The target is a DUF4352 domain-containing protein from Cyanophyceae.

Target sequence: MSALALVVSGFTAYQVMNLKSSNALNASSNAVSVPSAPVSQTPAPNNSFQTVNPPAAAPTTAAAAIAPGQFVKPAFGTSAEVELLSVKRIRDPQTERPEIVNVQFRLRRLSHDLPSGFPTLSATSTSARNPETSETYDIAEFDRATSSIALTTIQPGASVDGYVWLRIPEGVSTIDLFLENTQAFQNVPIAN

Starting minibinder sequence: SFEYDLKRLKKILERYNPEKAKEVIEAKDDARKMYKKLKAFKKHFTSESDYVEADKIFLKMYRR

This is the structural model for those sequences.
Amino acid sequence: MSALALVVSGFTAYQVMNLKSSNALNASSNAVSVPSAPVSQTPAPNNSFQTVNPPAAAPTTAAAAIAPGQFVKPAFGTSAEVELLSVKRIRDPQTERPEIVNVQFRLRRLSHDLPSGFPTLSATSTSARNPETSETYDIAEFDRATSSIALTTIQPGASVDGYVWLRIPEGVSTIDLFLENTQAFQNVPIAN
Amino acid sequence: SFEYDLKRLKKILERYNPEKAKEVIEAKDDARKMYKKLKAFKKHFTSESDYVEADKIFLKMYRR
Repeated sequence: MSALALVVSGFTAYQVMNLKSSNALNASSNAVSVPSAPVSQTPAPNNSFQTVNPPAAAPTTAAAAIAPGQFVKPAFGTSAEVELLSVKRIRDPQTERPEIVNVQFRLRRLSHDLPSGFPTLSATSTSARNPETSETYDIAEFDRATSSIALTTIQPGASVDGYVWLRIPEGVSTIDLFLENTQAFQNVPIAN
Repeated sequence: SFEYDLKRLKKILERYNPEKAKEVIEAKDDARKMYKKLKAFKKHFTSESDYVEADKIFLKMYRR
């Protein structure tokens, strides 16, 4: 932990944030280097090689990736929108259990007009709900989430990407997802 | 350090509401409780940049 250039360690827009965390270390690499993204993911379909009939085209329960544009919701009324880029289960780097869901999203400003107040999206305010059981899930750690994104810092037509880790038990394959100031996403599949 | 960042956060919050700032700071031993109080404090800010800075400091305090 260090003060960069004294006080000027001020905000850059969406600088990667830090939380109380089970990770002992800090620095910007915490947020960036730890997507750990591919480790917990089963690699590969090898189905194209087997010359087998692919299984029926039914959506698989756990492997479905989110398609571009599939999950887009208004944010801050009509001033912005949020797109889910990825909702993917990964291993917790400390426990090695696959209990973390990495939600990656894009906040896009649509309008010069802004809502009153402070139009910010804090990834740490994200939650999820199992639509079958109504069980709710919260962020995993504060240092695994993008800091508040102020819509005022995004030019109309521009976007800022963010992420947050949620703690969601193995076996949950579908969630409703709630980001701050954003309409709810329903029935979001969790990819592996 | 935690203590340094806690002091910085307290100083920012006290500009806007000293009584509620004390309530936020007193929750320092429970990060989720403190966060809830900090979110409730948002309405007292009149500076967006101060609010964003406070949020950033909070997250920095509880990394790890």

All structures and outcomes here come from computational predictions of the binding interface, not from measurements.

## Trial 1

What happens when the binder takes Tyr35Thr, Phe45Leu, Val52Leu and Leu59Phe? Tyr35 hydrogen-bonds to target Thr124 and Ser125 and, like Leu59, rests against target Phe142. Phe45 meets target Phe118, while Val52 makes only glancing contact.

The set is predicted to be very harmful. No reliable binding arrangement emerges, possibly because two aromatic rings are removed from the interface.

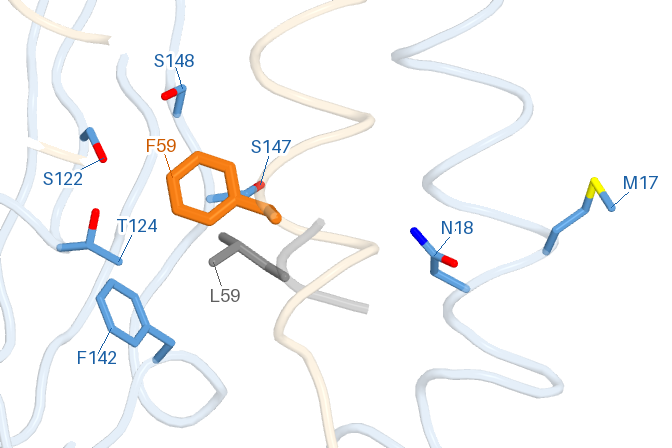
Leu59Phe, with the old side chain gray, the new one orange and target residues, including Phe142 and Ser147, blue. These views use one predicted model apiece and draw its polar contacts as dashes; the text goes by what most predictions agree on, which may be fewer bonds.

## Trial 2

How do Val52Leu, Asp55Glu, Lys60Arg and Arg63Lys fare? In binder helix 4, Val52 grazes the target, Asp55 hydrogen-bonds to target Ser148, and Lys60 has no lasting partner. Arg63, just beyond, lies against target Asp143.

This is a predicted gain, and all four carry forward. The binder shifts, and Glu55 hydrogen-bonds to target Ser122 as well as Ser148. The other replacements add no contacts, so glutamate's longer reach may be responsible, though it is not tested alone.

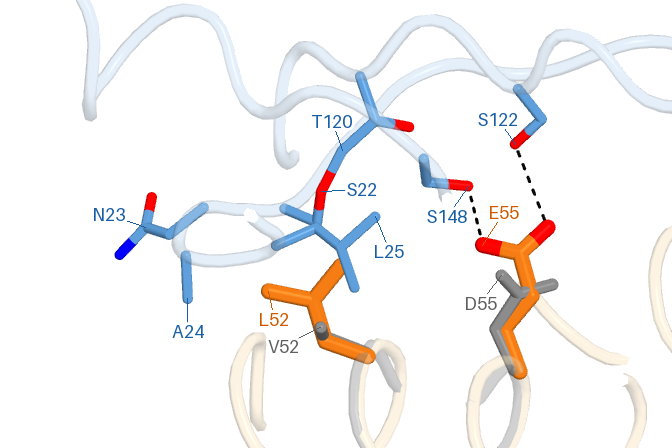
Asp55Glu and Val52Leu near target Thr120, Ser122 and Ser148, with the old binder overlaid on the new pose.

## Trial 3

Binder Lys43 has no regular target contact, while Glu48 in helix 4 leans on target Phe118. What do Lys43Arg and Glu48Asp do?

Although both preserve charge, the pair scores far below the best design so far. Arg43 finds no partner, Asp48 only brushes target Phe118, and binder Ala31 leaves target Phe142. Aspartate may be too short for this position.

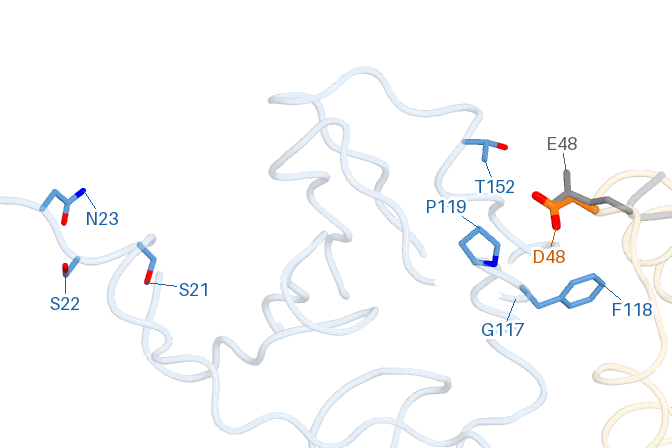
Glu48Asp beside target Gly117, Phe118, Pro119 and Thr152.

## Trial 4

What follows from Arg32Tyr, Ser47Phe, Leu52His and Tyr62Lys? Arg32, in binder helix 3, forms a salt bridge with target Asp138, hydrogen-bonds to the Ile139 backbone and lies against Phe142. The other three only skim the target.

The predicted loss is large, with no dependable placement of the binder. Tyrosine cannot reproduce arginine's charge pairing, which may contribute.

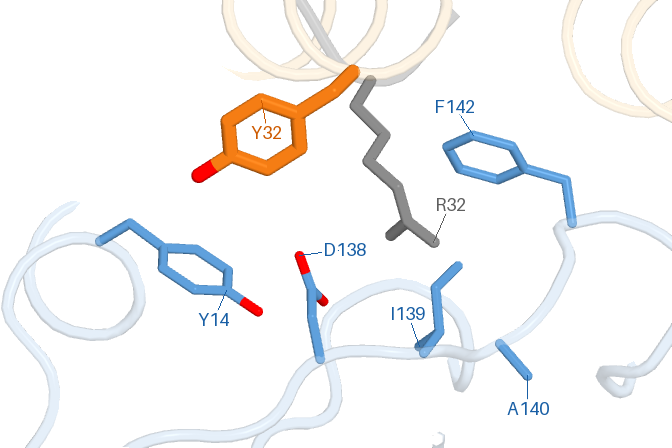
Arg32Tyr near target Asp138, Ile139 and Phe142, with the variant overlaid on the earlier pose.

## Trial 5

Binder loop residue Asp30 has no lasting target contact, and Leu59 in helix 4 rests on target Phe142. How do Asp30Asn and Leu59Thr compare?

They are predicted to be advantageous and are kept. The binder repositions, with Asn30 still unengaged and Thr59 lightly touching target Phe142 and Asp143. A small polar residue may suit the neighbourhood of that aspartate, but the contacts do not clearly explain the gain.

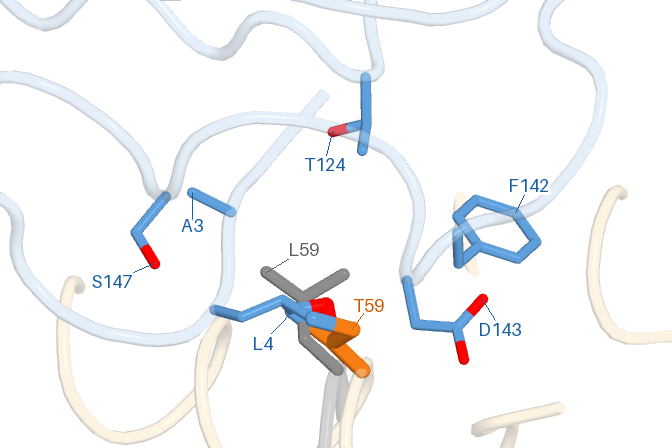
Leu59Thr near target Phe142, Asp143 and Ser147.

## Trial 6

What is the effect of Ala31Gly, Arg32Phe, Tyr35Phe and Glu48Ala? Binder Ala31, Arg32 and Tyr35 gather around target Phe142. Polar links also join Arg32 to target Asp138 and Ile139, Tyr35 to Thr124 and Ser125, and Glu48 to Thr152.

The combination is predicted to be severely damaging. Both phenylalanines and Ala48 still nestle against the target, but those polar links vanish, and Gly31 hardly reaches it. Nonpolar contact alone seems a poor substitute.

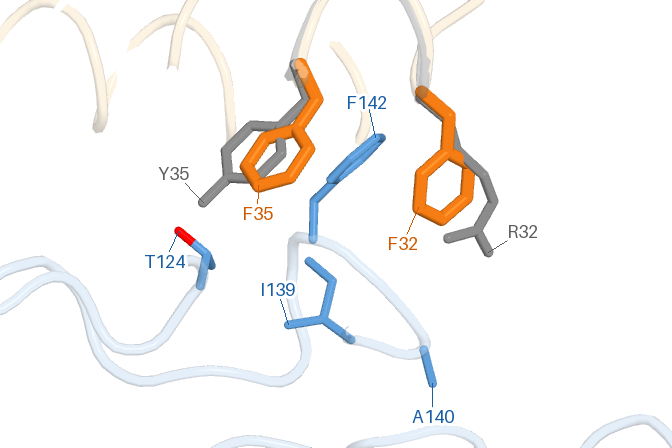
Tyr35Phe and Arg32Phe near target Thr124, Ile139 and Phe142, with the old binder overlaid on the new pose.

## Trial 7

Where do Arg32Glu, Phe45Leu, Thr59Ser and Arg64Lys lead? Binder Arg32 pairs with target Asp138, loop residue Phe45 meets target Phe118, and Thr59 and Arg64 graze target Asp143.

They bring a large predicted loss, and the binder's position becomes uncertain. One plausible cause is repulsion between Glu32 and target Asp138.

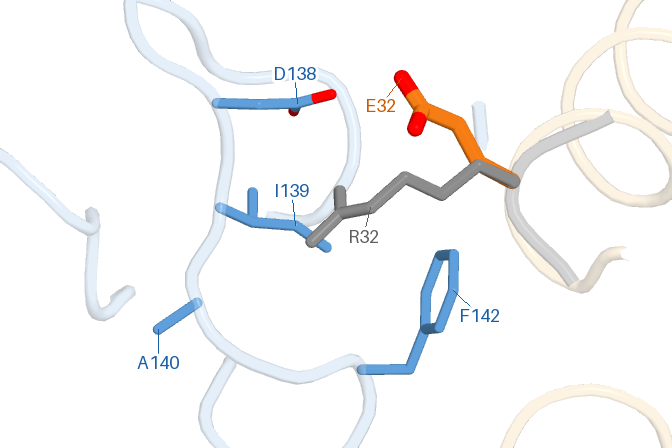
Arg32Glu near target Asp138, Ile139 and Phe142, with the variant overlaid on the earlier pose.

## Trial 8

Lys39 in binder helix 3 hydrogen-bonds to target Ser122 and forms a salt bridge with Glu180. Phe58 in helix 4 presses against target Phe142. What do Lys39Leu and Phe58Ala bring?

The variant scores far below the best design so far. Leu39 lies against target Ser125 instead, Ala58 loses contact, and binder Tyr35 gives up its hydrogen bonds. The missing charge and the missing ring could each matter.

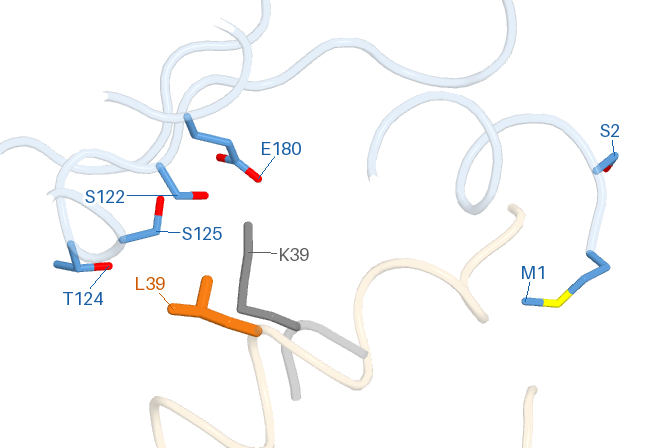
Lys39Leu among target Ser122, Thr124, Ser125 and Glu180.

## Trial 9

Neither His44 in binder helix 3 nor Glu53 in helix 4 consistently touches the target. What comes of His44Tyr and Glu53Leu?

The pair is predicted to be harmless, scoring about level with the best design so far, and is not kept. A shift brings binder Leu52 against target Ser148, but both new side chains stay off the interface, which probably explains the indifference.

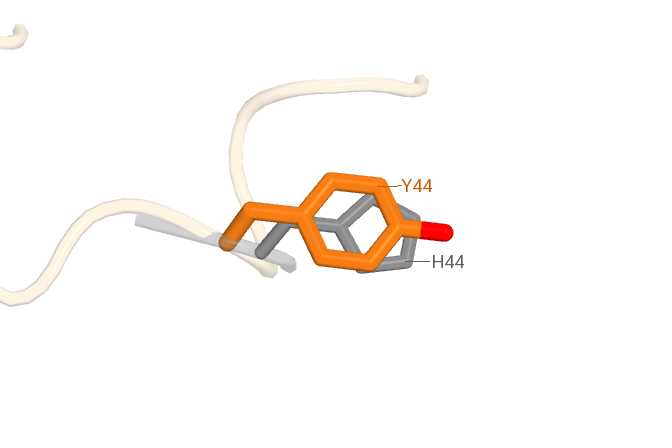
His44Tyr, with no target residue close enough to draw.

## Trial 10

How does the binder respond to Ser47Glu and Glu48Phe? Loop residue Ser47 brushes target Phe118, while Glu48 rests on that ring and hydrogen-bonds to target Thr152.

These replacements are predicted to be very harmful. Glu47 makes no lasting contact, and Phe48 spreads over target Phe118, Thr120 and Ala150 without the hydrogen bond. Binder Lys39 also loses its polar partners, suggesting that the added packing comes at the expense of better interactions.

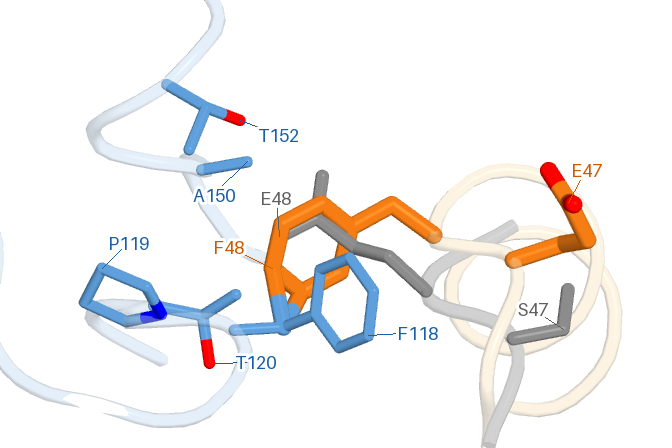
Glu48Phe and Ser47Glu near target Phe118, Thr120, Ala150 and Thr152.

## Trial 11

Asp5 in binder helix 1 has no regular target partner, and Tyr62 in helix 4 just reaches target Phe142. What happens with Asp5Asn and Tyr62Asn?

The result scores above the best design so far, and both carry forward. Asn62 settles against target Phe142, binder Arg64 gains a salt bridge with target Glu141, and Asn5 stays unengaged. A smaller residue at 62 may let the binder's tail sit better, though the two replacements are not separated.

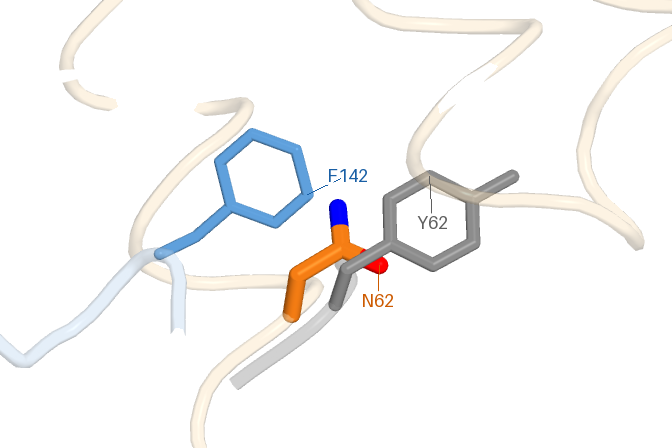
Tyr62Asn beside target Phe142.

## Trial 12

What do Arg32Gln, Tyr35Phe, Tyr51Glu and Lys56Arg do together? Binder Arg32 hydrogen-bonds to the target's Ile139 backbone, and Tyr35 to its Thr124 and Ser125. In helix 4, Tyr51 skims target Phe118, Thr120 and Ser122, while Lys56 has no lasting contact.

A large predicted loss follows, without a reliable model of the complex. Phenylalanine lacks the hydroxyl behind Tyr35's hydrogen bonds, one possible cause among several.

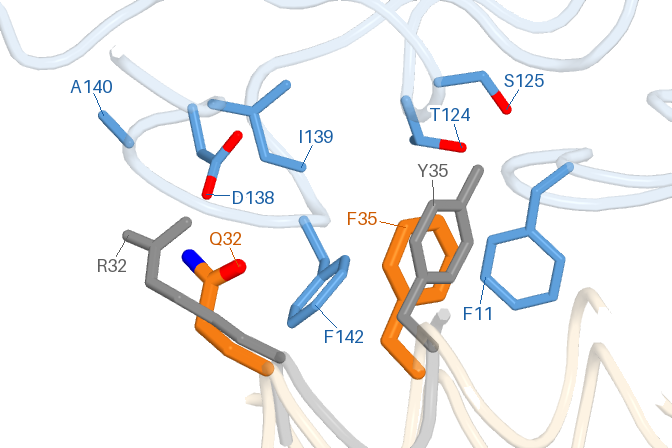
Tyr35Phe and Arg32Gln near target Thr124, Ser125, Ile139 and Phe142.

## Trial 13

How do Arg32Tyr, Lys39Leu, Glu48Ile and Glu55His fare? The original binder residues hydrogen-bond, respectively, to target Ile139, Ser122, Thr152, and both Ser122 and Ser148. Lys39 also pairs with target Glu180.

The set is predicted to be highly damaging, and the binder cannot be placed with confidence. Removing charged side chains across both helices probably dismantles much of the polar network.

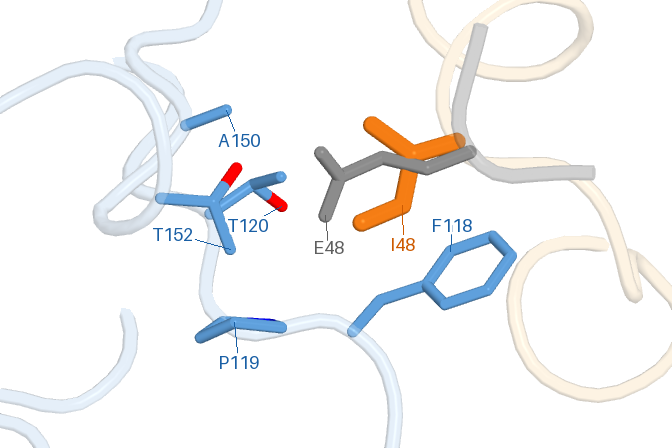
Glu48Ile near target Phe118, Thr120, Ala150 and Thr152.

## Trial 14

Binder loop residue Thr46 grazes target Phe118, and Glu48 contacts that ring while hydrogen-bonding to target Thr152. What results from Thr46Tyr and Glu48His?

This pair scores far below the best design so far. Tyr46 remains peripheral, and His48 lies against target Phe118, Thr120 and Ala150 with no bond to Thr152. Binder Arg32 also loses target Phe142, and Lys39 loses Ser122. A ring at 48 again seems unable to replace a flexible, acidic side chain.

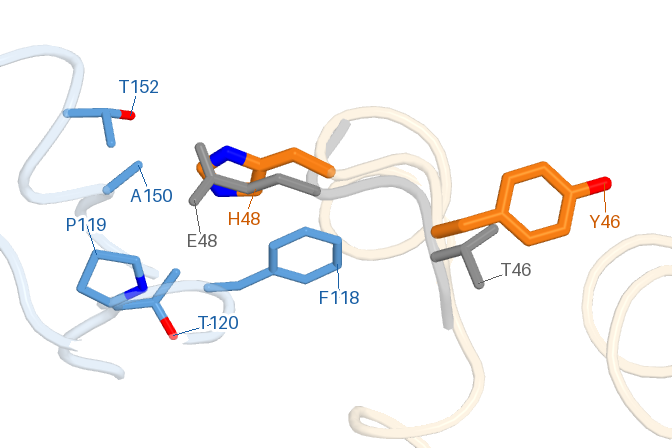
Glu48His and Thr46Tyr near target Phe118, Thr120, Ala150 and Thr152.

## Trial 15

What follows from Lys39Ala, Lys42Arg, Ser47Lys and Ser49Gly? In binder helix 3, Lys39 links to target Ser122 and Glu180, while Lys42 hydrogen-bonds to target Thr120 and the Phe118 backbone. Ser47 and Ser49 make little or no contact.

The predicted loss is large. Arg42 keeps the lysine's contacts and picks up target Glu180, but Ala39 disengages and binder Tyr35 trades its hydrogen bond to target Thr124 for Ser122. A salt bridge from 42 apparently does not make up for losing Lys39.

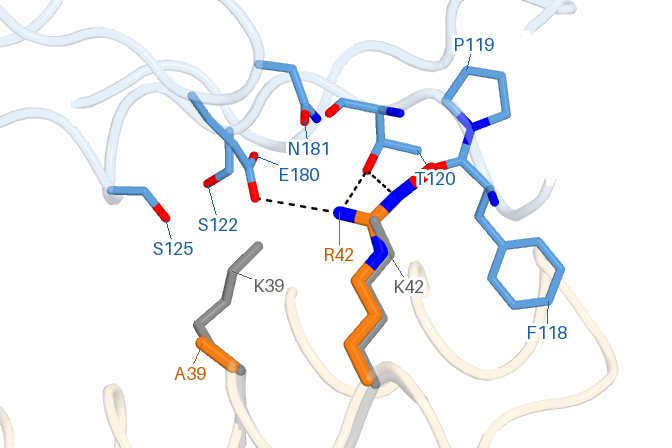
Lys42Arg and Lys39Ala near target Phe118, Thr120, Ser122 and Glu180.

## Trial 16

What is the effect of Arg32Gln, Tyr35Phe, Phe58Tyr and Lys63Glu? Binder Arg32, Tyr35 and Phe58 all meet target Phe142, with Arg32 hydrogen-bonding to target Ile139 and Tyr35 to Thr124 and Ser125. In the binder's tail, Lys63 lies against target Asp143.

Together they are predicted to be very harmful, leaving no trustworthy binding arrangement. Lost hydrogen bonds and a negative charge beside target Asp143 are both plausible causes.

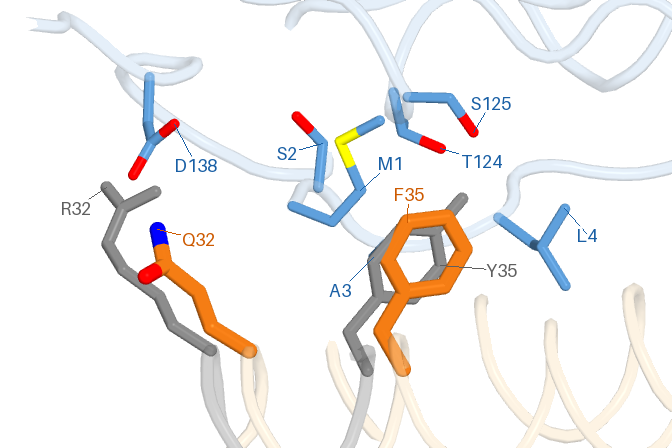
Tyr35Phe and Arg32Gln near target Thr124, Ser125 and Asp138.

## What the predictions favor

The best design overall comes from trial 11 and scores far above the start in these predictions. It carries Asp5Asn, Asp30Asn, Val52Leu, Asp55Glu, Leu59Thr, Lys60Arg, Tyr62Asn and Arg63Lys.

Final sequence: SFEYNLKRLKKILERYNPEKAKEVIEAKDNARKMYKKLKAFKKHFTSESDYLEAEKIFTRMNKR

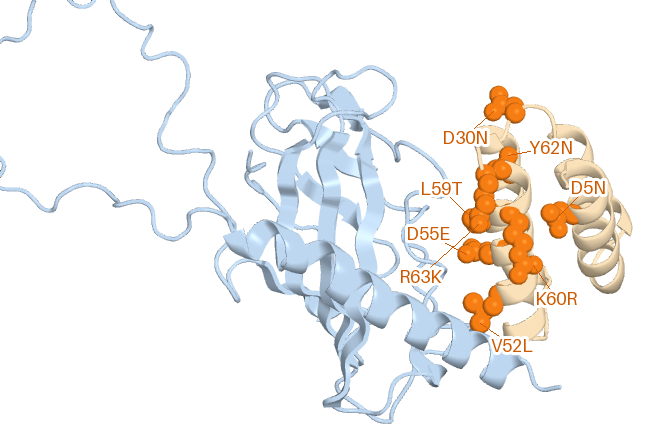
The final complex, with the target pale blue, the binder pale orange and side chains that differ from the start as orange spheres.

The predictions favor a binder that covers the target's Phe118 and Phe142 and surrounds them with polar links. Binder Ala31, Arg32, Tyr35, Phe58 and Asn62 meet Phe142, while Lys42, Phe45 and Glu48 meet Phe118. Because replacements always come in groups, preferences at single positions are inferences.

On binder helix 3, the favored side chains are arginine at 32 for the target's Ile139 backbone, a hydroxyl-bearing ring at 35 for Thr124 and Ser125, lysine at 39 for Ser122 and Glu180, and a long positive donor at 42 for Thr120 and the Phe118 backbone. On helix 4, glutamates suit 48, reaching target Thr152, and 55, reaching Ser122 and Ser148. Smaller polar residues fit at 59 and 62, and a positive tail complements target Glu141 and Asp143.

The predictions disfavor trading these polar links for hydrophobic contact, shortening Glu48 or replacing it with a ring, removing the rings at 35, 45 or 58, and placing acidic residues at 32 or 63, beside the target's aspartates.